# Fitting a nanobody to ribosomal protein bS6

How can a binder cover nonpolar patches while accommodating charges of both signs? That is the problem posed by this site on bS6, a small ribosomal subunit protein from Desulfuromonas, where isoleucines lie among acidic and basic side chains. Every structure and binding outcome here is computed, not measured.

Target sequence: MRTYETIYIVHPEIVGDGYQAIVEKFKGILEGLKANVLKVDEWGTRKLAYPVKKQGRGTYVLMAYEAAADVIAELERRMRINENVIKFQTVLLENGYQETVPAAGETEGAEDVEEEVEDNE

Starting nanobody: EVQLVESGGGLVQPGGSLRLSCAASGFSILAYNMAWFRQAPGKEREGVSGIDALMGRTYYADSVKGRFTISSDNAKNTVYLQMNSLRPEDTAVYYCARGDEGGRSILRIRKDDYWGKGTLVTVSS

Folding the sequences together gives this model.
């Protein structure tokens, strides 16, 4: 069990109950995979450094959670197939959960959908 | 716990109507794509209709277009299938399913889908 943060970006046209359903979906996916969800932090809609999937804006959501390493692959697979998620990135919190947003895990602008493995340092 | 409970099946004459219900618990139907499948005796399970309640999109197999209508009541976390102009070939066990994939894939079987126990629909004189 290690501590991770996943930031994902929701399509800016998704608002209200639909937006809440997406947030609840990914929290629920983590819970169903037996992760311990520590925080879901909604950062709101923001400008992107450059367009992602033809969007200049997106709604950011951060999840901090404890999980086995194989949970990350399944979470990211589920995000990759979701039409309403335009970008995501997961980072390992090497020292556990400390209520800080690590600058090293955040990528502005386009996101490479490839797996990020930072548990090696 | 994820549960899908189908109801509303029964015996009906050709040309009749039935309304199936799928009550979901343990998750929000807005968070997933929901579908109805059916399996007639001796046949493979096939997709009938699907709904993306989040985006307001519906999908139908060609064999049921114009006769069946899928809908949802998000407050009750329930999906419905209104079946009109029923034919003997509609006789099957109808299953509610939860899946992640949208578009045309909503009507295809996936390993990770959750399934209800089904409700029997018999269309016969």
């Amino acid at each position: 069990m290690r501590t991770y943060e996943t930031i994902y970006i929701v399509h800016p046209e998704i608002v209200g109950d639909g937006y809440q359903a997406i947030v609840e979906k990914f929290k629920g996916i983590l819970e169903g995979l037996k992760a311990n969800v520590l925080k879901v932090d909604e950062w709101g809609t923001r400008k992107l450094a450059y367009p992602v999937k033809k969007q200049g804006r997106g709604t950011y959501v951060l999840m901090a959670y404890e999980a086995a390493a194989d949970v990350i692959a399944e979470l990211e697979r589920r995000m990759r197939i979701n039409e309403n998620v335009i970008k995501f990135q997961t980072v390992l919190l090497e020292n556990g959960y400390q209520e800080t947003v690590p600058a090293a895990g955040e990528t502005e602008g386009a996101e490479d959908v490839e797996e990020e493995v930072e548990d090696n340092e | 716990e994820v549960q899908l409970v189908e109801s509303g099946g029964g015996l009906v004459q050709p040309g009749g109507s039935l309304r199936l219900s799928c009550a979901a618990s343990g998750f929000s139907i807005l968070a997933y794509n929901m579908a109805w499948f059916r399996q007639a005796p001796g046949k493979e399970r096939e997709g009938v209709s699907g709904i993306d309640a989040l985006m307001g999109r519906t999908y139908y197999a060609d064999s049921v277009k114009g006769r069946f209508t899928i809908s949802s009541d998000n407050a009750k976390n329930t999906v419905y299938l209104q079946m009109n102009s029923l034919r003997p070939e509609d006789t099957a066990v109808y299953y509610c399913a939860r899946g992640d994939e949208g578009g045309r894939s909503i009507l295809r079987i996936r390993k990770d889908d959750y399934w209800g126990k089904g409700t029997l629909v018999t269309v016969s004189s």

Numbering runs sequentially along each chain rather than following an antibody scheme. The binder's CDR1 lies against the target's helical Lys25, CDR2 reaches the loop residues Ile14 and Glu83, and CDR3 faces the helix carrying Arg77, Arg78 and Ile81. Each mutant alters the binder and is compared with the running best, initially this starting nanobody.

## D100W

Would D100W be worth keeping for binding?

Prediction: No, binding declines. In CDR3, Asp100 forms salt bridges with target Lys25 and Arg78 and rests against Ile81. The tryptophan mutant has no reliable pose, plausibly because a bulky neutral ring cannot pair with those positive charges.

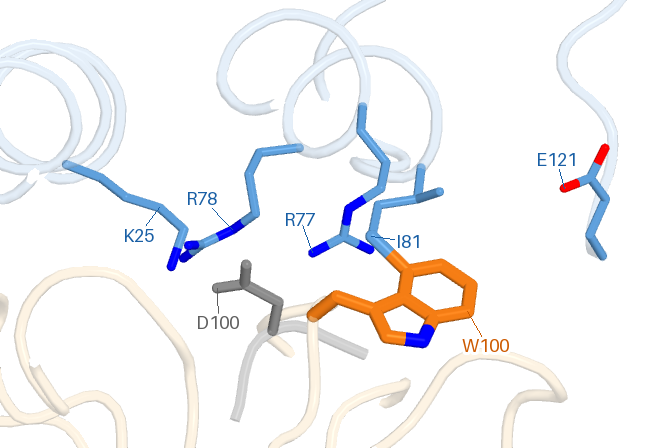
D100W near target Lys25, Arg78 and Ile81, with the old side chain gray, the new one orange and target residues blue. Each close-up shows one of several predicted models, with close polar atoms joined by dashes; the text counts only contacts that most of the models share.

## M55L

Does M55L improve affinity for the target?

Prediction: No, affinity drops. Met55 in CDR2 lies against target Ile14, whereas leucine leaves the binder's placement uncertain. Both are nonpolar, so the branched shape may be the difficulty.

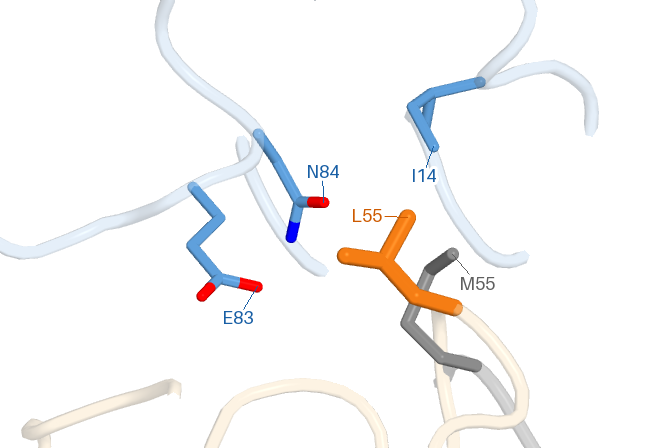
M55L near target Ile14, Glu83 and Asn84.

## N33H

How would you describe the impact of N33H on binding?

Prediction: Strongly positive, most likely. Asn33 in CDR1 has no lasting target contact, and histidine only grazes target Glu83. Binder Lys111 also approaches the like-charged target Arg77. These contacts do not explain the gain, but N33H becomes the running best.

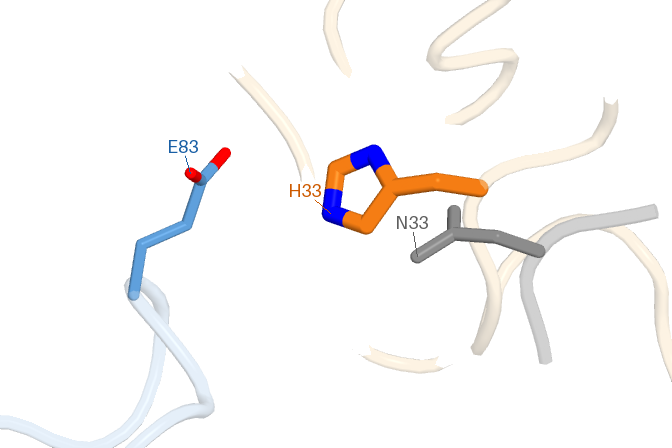
N33H near target Glu83.

## Y32F

If Y32F were adopted, would it help binding?

Prediction: No, binding declines sharply. Either ring at this CDR1 position lies against target Lys25, so the contacts leave the loss unexplained. Phenylalanine lacks only the hydroxyl, suggesting that a polar group on the ring matters.

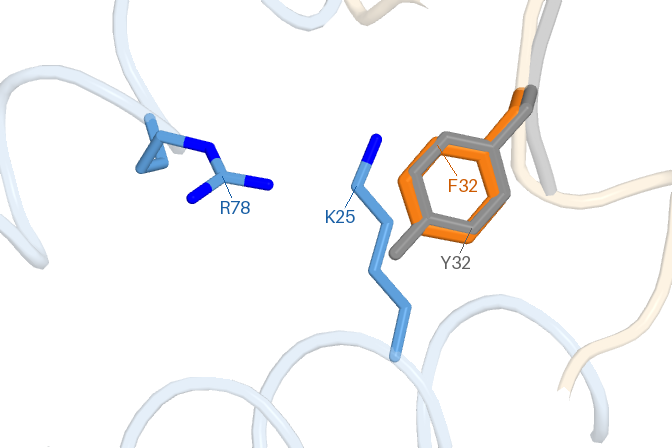
Y32F near target Lys25 and Arg78.

## A31L/H33D

Can you tell whether A31L/H33D raises affinity?

Prediction: Affinity falls steeply. In CDR1, Ala31 nestles against target Ala21 and Lys25, with a backbone hydrogen bond to the latter, while His33 brushes target Glu83. The mutant has no dependable pose. Leucine might crowd the helix and aspartate might repel Glu83, but this pair cannot separate the effects.

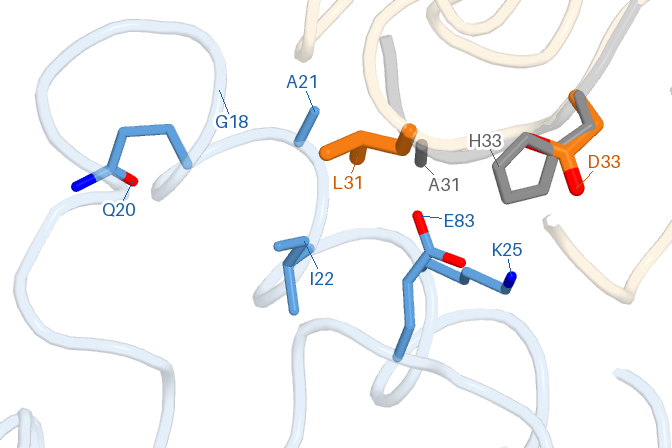
A31L/H33D laid onto the earlier design's pose, near target Ala21, Lys25 and Glu83.

## D112Y

What is the impact of D112Y on binding?

Prediction: Negative, most likely. Asp112 in CDR3 forms a salt bridge with target Arg77, although it also sits near the acidic Glu74. Tyrosine makes no lasting contact, and binder Lys111 no longer lies close to Arg77. The salt bridge appears to be worth more than relief from either repulsion.

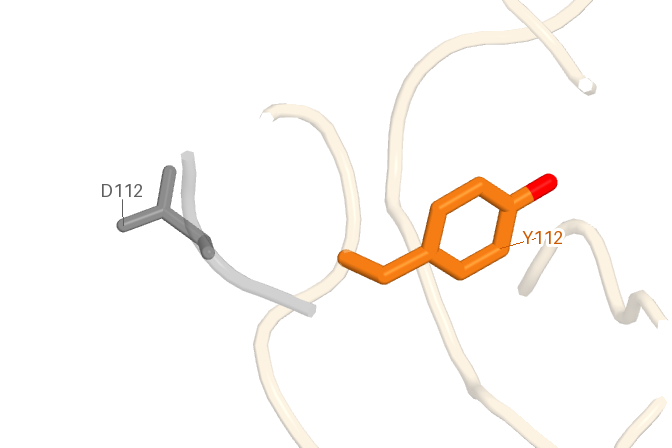
D112Y with the old binder laid onto the new pose and no target residue close enough to draw.

## H33Y

Would H33Y be worth adopting for binding?

Prediction: No, binding declines greatly. His33 skims target Glu83; tyrosine skims both Glu83 and Asn84, and binder Glu101 gains contact with target Ile81. Nothing here accounts for the loss, though an aromatic ring alone evidently does not reproduce histidine's benefit.

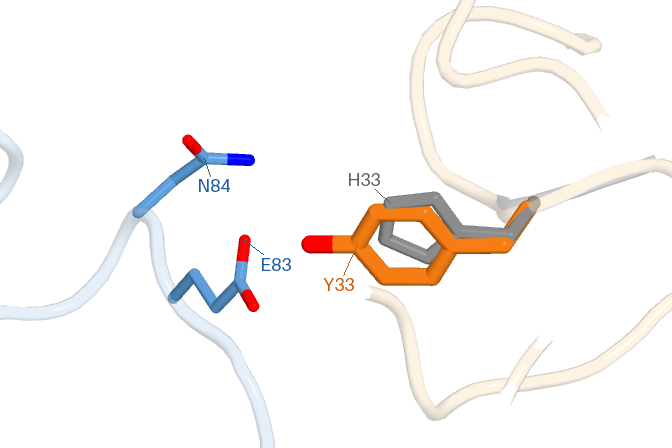
H33Y near target Glu83 and Asn84.

## R57Y

Does R57Y improve the binder's affinity?

Prediction: No, affinity is about steady. In the running best, Arg57 in CDR2 makes only glancing contact with target Glu83, and tyrosine has no consistent partner. There seems little to lose here, and arginine stays.

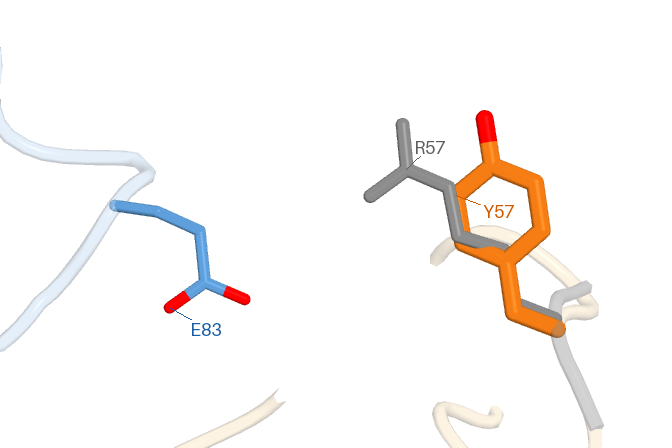
R57Y near target Glu83.

## D52N

How would you describe the effect of D52N on binding?

Prediction: Strongly negative, most likely. Asp52 in CDR2 sits near the like-charged target Glu83. Asparagine replaces that repulsion with a hydrogen bond, and binder Leu54 gains contact with target Ile22. These apparently helpful changes do not explain the result; perhaps aspartate supports the binder's own loop shape.

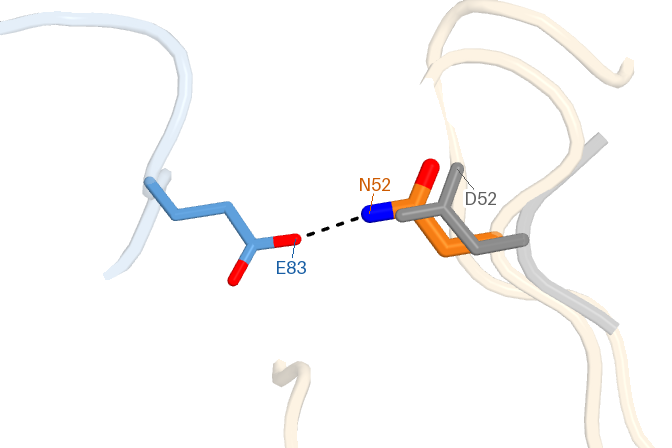
D52N near target Glu83.

## L54D

If L54D were adopted, would binding benefit?

Prediction: No, binding declines steeply. Leu54 in CDR2 covers target Ile14 and Gly18, and with aspartate no convincing pose emerges. A carboxylate would probably shed water against this nonpolar patch without gaining a charged partner.

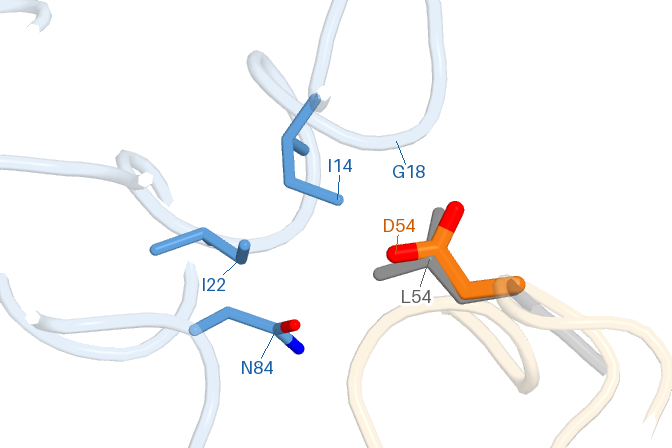
L54D laid onto the earlier design's pose, near target Ile14, Gly18 and Ile22.

## A31F

Can you tell whether A31F improves affinity?

Prediction: Affinity drops sharply. Ala31 sits against target Ala21 and Lys25, close enough for its backbone to hydrogen-bond to Lys25. The phenylalanine mutant cannot be placed with confidence, suggesting that there is no room for a ring.

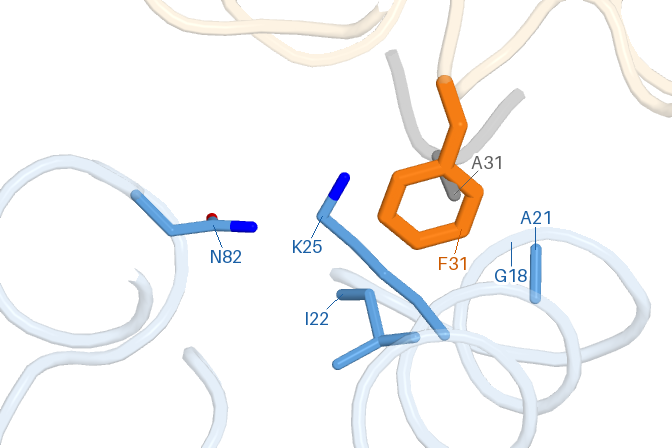
A31F near target Ala21, Ile22 and Lys25.

## S28L/Y32W

What is the impact of S28L/Y32W on binding?

Prediction: Positive, most likely. In CDR1, Ser28 only brushes target Ala21, whereas leucine settles against Ala21 and Glu24. Trp32 keeps tyrosine's contact with target Lys25 and extends to Ile29, while still offering a polar ring group.

Binder Leu30 gains contact with target Ala21, and binder Ala31 and Leu54 with target Ile22. Binder Asp100 loses its packing against target Arg78, and binder Lys111 is no longer near target Arg77. Broader coverage of the helix may explain the gain, though neither mutation can be credited alone. Both enter the running best.

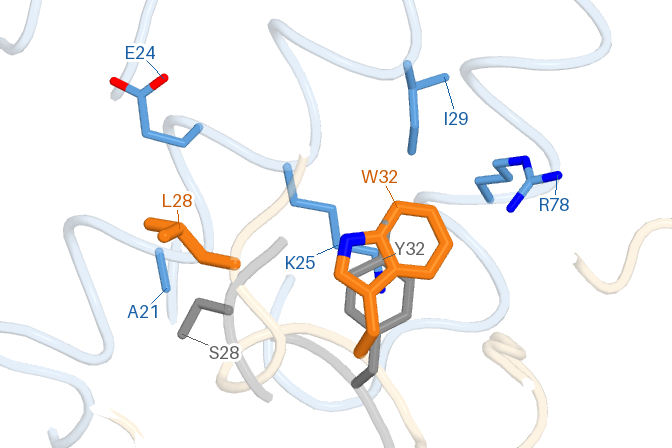
S28L/Y32W near target Ala21, Glu24, Lys25 and Ile29.

## L30F/D52N

Would L30F/D52N be worth keeping for binding?

Prediction: No, binding declines greatly. Leu30 in CDR1 lies along target Asp17, Gly18 and Ala21, while binder Asp52 neighbors target Glu83. The mutant yields no trustworthy pose. D52N was already damaging alone, so phenylalanine's share is unknown.

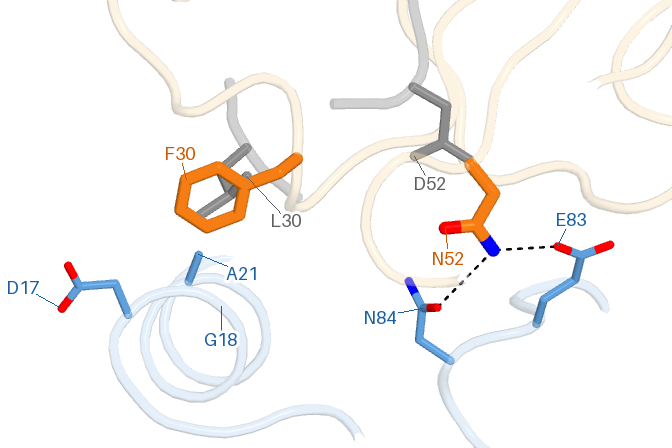
L30F/D52N near target Asp17, Gly18, Ala21 and Glu83.

## A31L

Does A31L improve affinity for the target?

Prediction: No, affinity drops steeply. Ala31 now fits against target Ala21, Ile22 and Lys25, retaining its backbone hydrogen bond. Leucine alone leaves the pose unresolved, as phenylalanine does, which points to a tight space. It may also account for the A31L/H33D result, leaving aspartate's effect open.

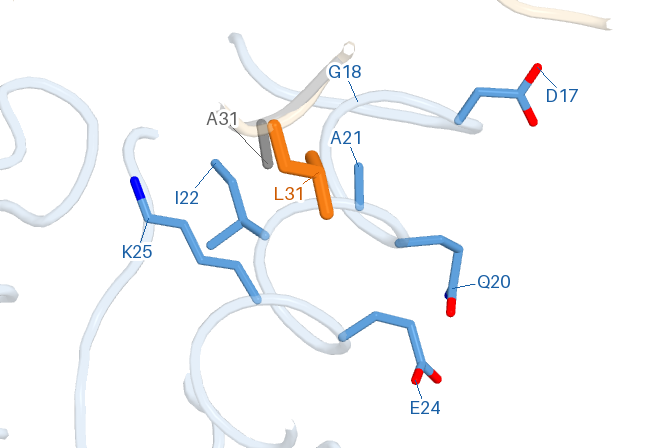
A31L laid onto the earlier design's pose, near target Ala21, Ile22 and Lys25.

## L30I

How would you describe the impact of L30I on binding?

Prediction: Strongly negative, most likely. Leu30 fits along target Asp17, Gly18 and Ala21, but its isomer gives no reliable pose. Isoleucine branches nearer the backbone, which may spoil the fit or distort the loop.

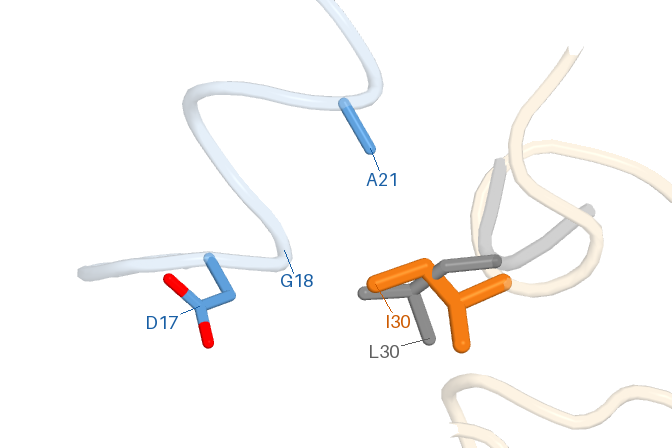
L30I near target Asp17, Gly18 and Ala21.

## M55K

If M55K were adopted, would it be worth keeping for binding?

Prediction: Yes, binding improves. Met55 by now only grazes target Ile14, Glu83 and Asn84. Lysine lies against Glu83 and hydrogen-bonds to Asn84. Unlike leucine, it keeps a long, unbranched chain, and its positive tip probably suits this acidic, polar loop. M55K joins the running best.

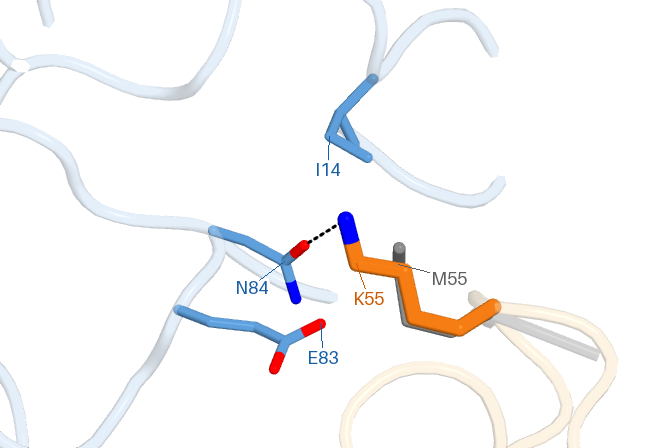
M55K near target Ile14, Glu83 and Asn84.

## What the target asks of a binder

The best design overall carries S28L/Y32W/N33H/M55K. It is predicted to bind far better than the starting nanobody, with a confidently modelled interface.

Final nanobody: EVQLVESGGGLVQPGGSLRLSCAASGFLILAWHMAWFRQAPGKEREGVSGIDALKGRTYYADSVKGRFTISSDNAKNTVYLQMNSLRPEDTAVYYCARGDEGGRSILRIRKDDYWGKGTLVTVSS

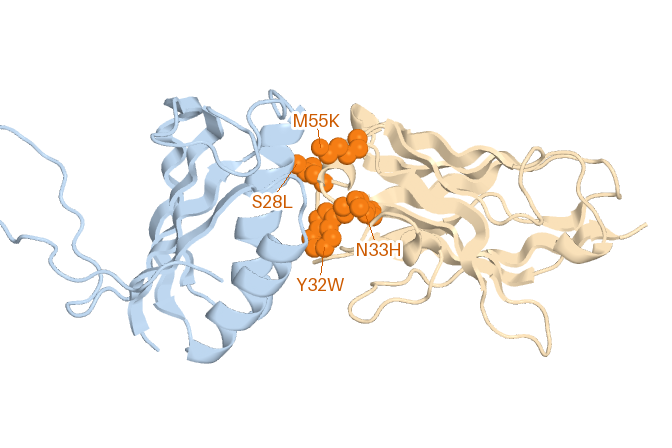
The final complex, with the target pale blue, the binder pale orange and side chains that differ from the start as orange spheres.

Along the target helix from Asp17 to Ile29, the predictions favor closely fitted CDR1 side chains: leucine at 30, a small alanine at 31, and Leu28 with Trp32, supported only as a pair. They also favor histidine at binder position 33, for reasons the contacts do not reveal.

In CDR2, they favor nonpolar Leu54 over target Ile14, Gly18 and Ile22, and flexible, positive Lys55 beside target Glu83 and Asn84. Binder Asp52 is preferred to asparagine despite its acidic neighbor. Binder Arg57 forms a salt bridge with target Glu83 in the final model, although tyrosine did about as well earlier. In CDR3, the predictions favor acids: Asp100 pairs with target Lys25 and Arg78, and Asp112 with target Arg77 and Arg78.

The predictions argue against bulk at binder position 31, an acid at 54, and aromatic replacements for the CDR3 aspartates. Even conservative swaps such as Y32F, L30I and M55L are disfavored, so this site appears to demand a particular shape as well as suitable chemistry.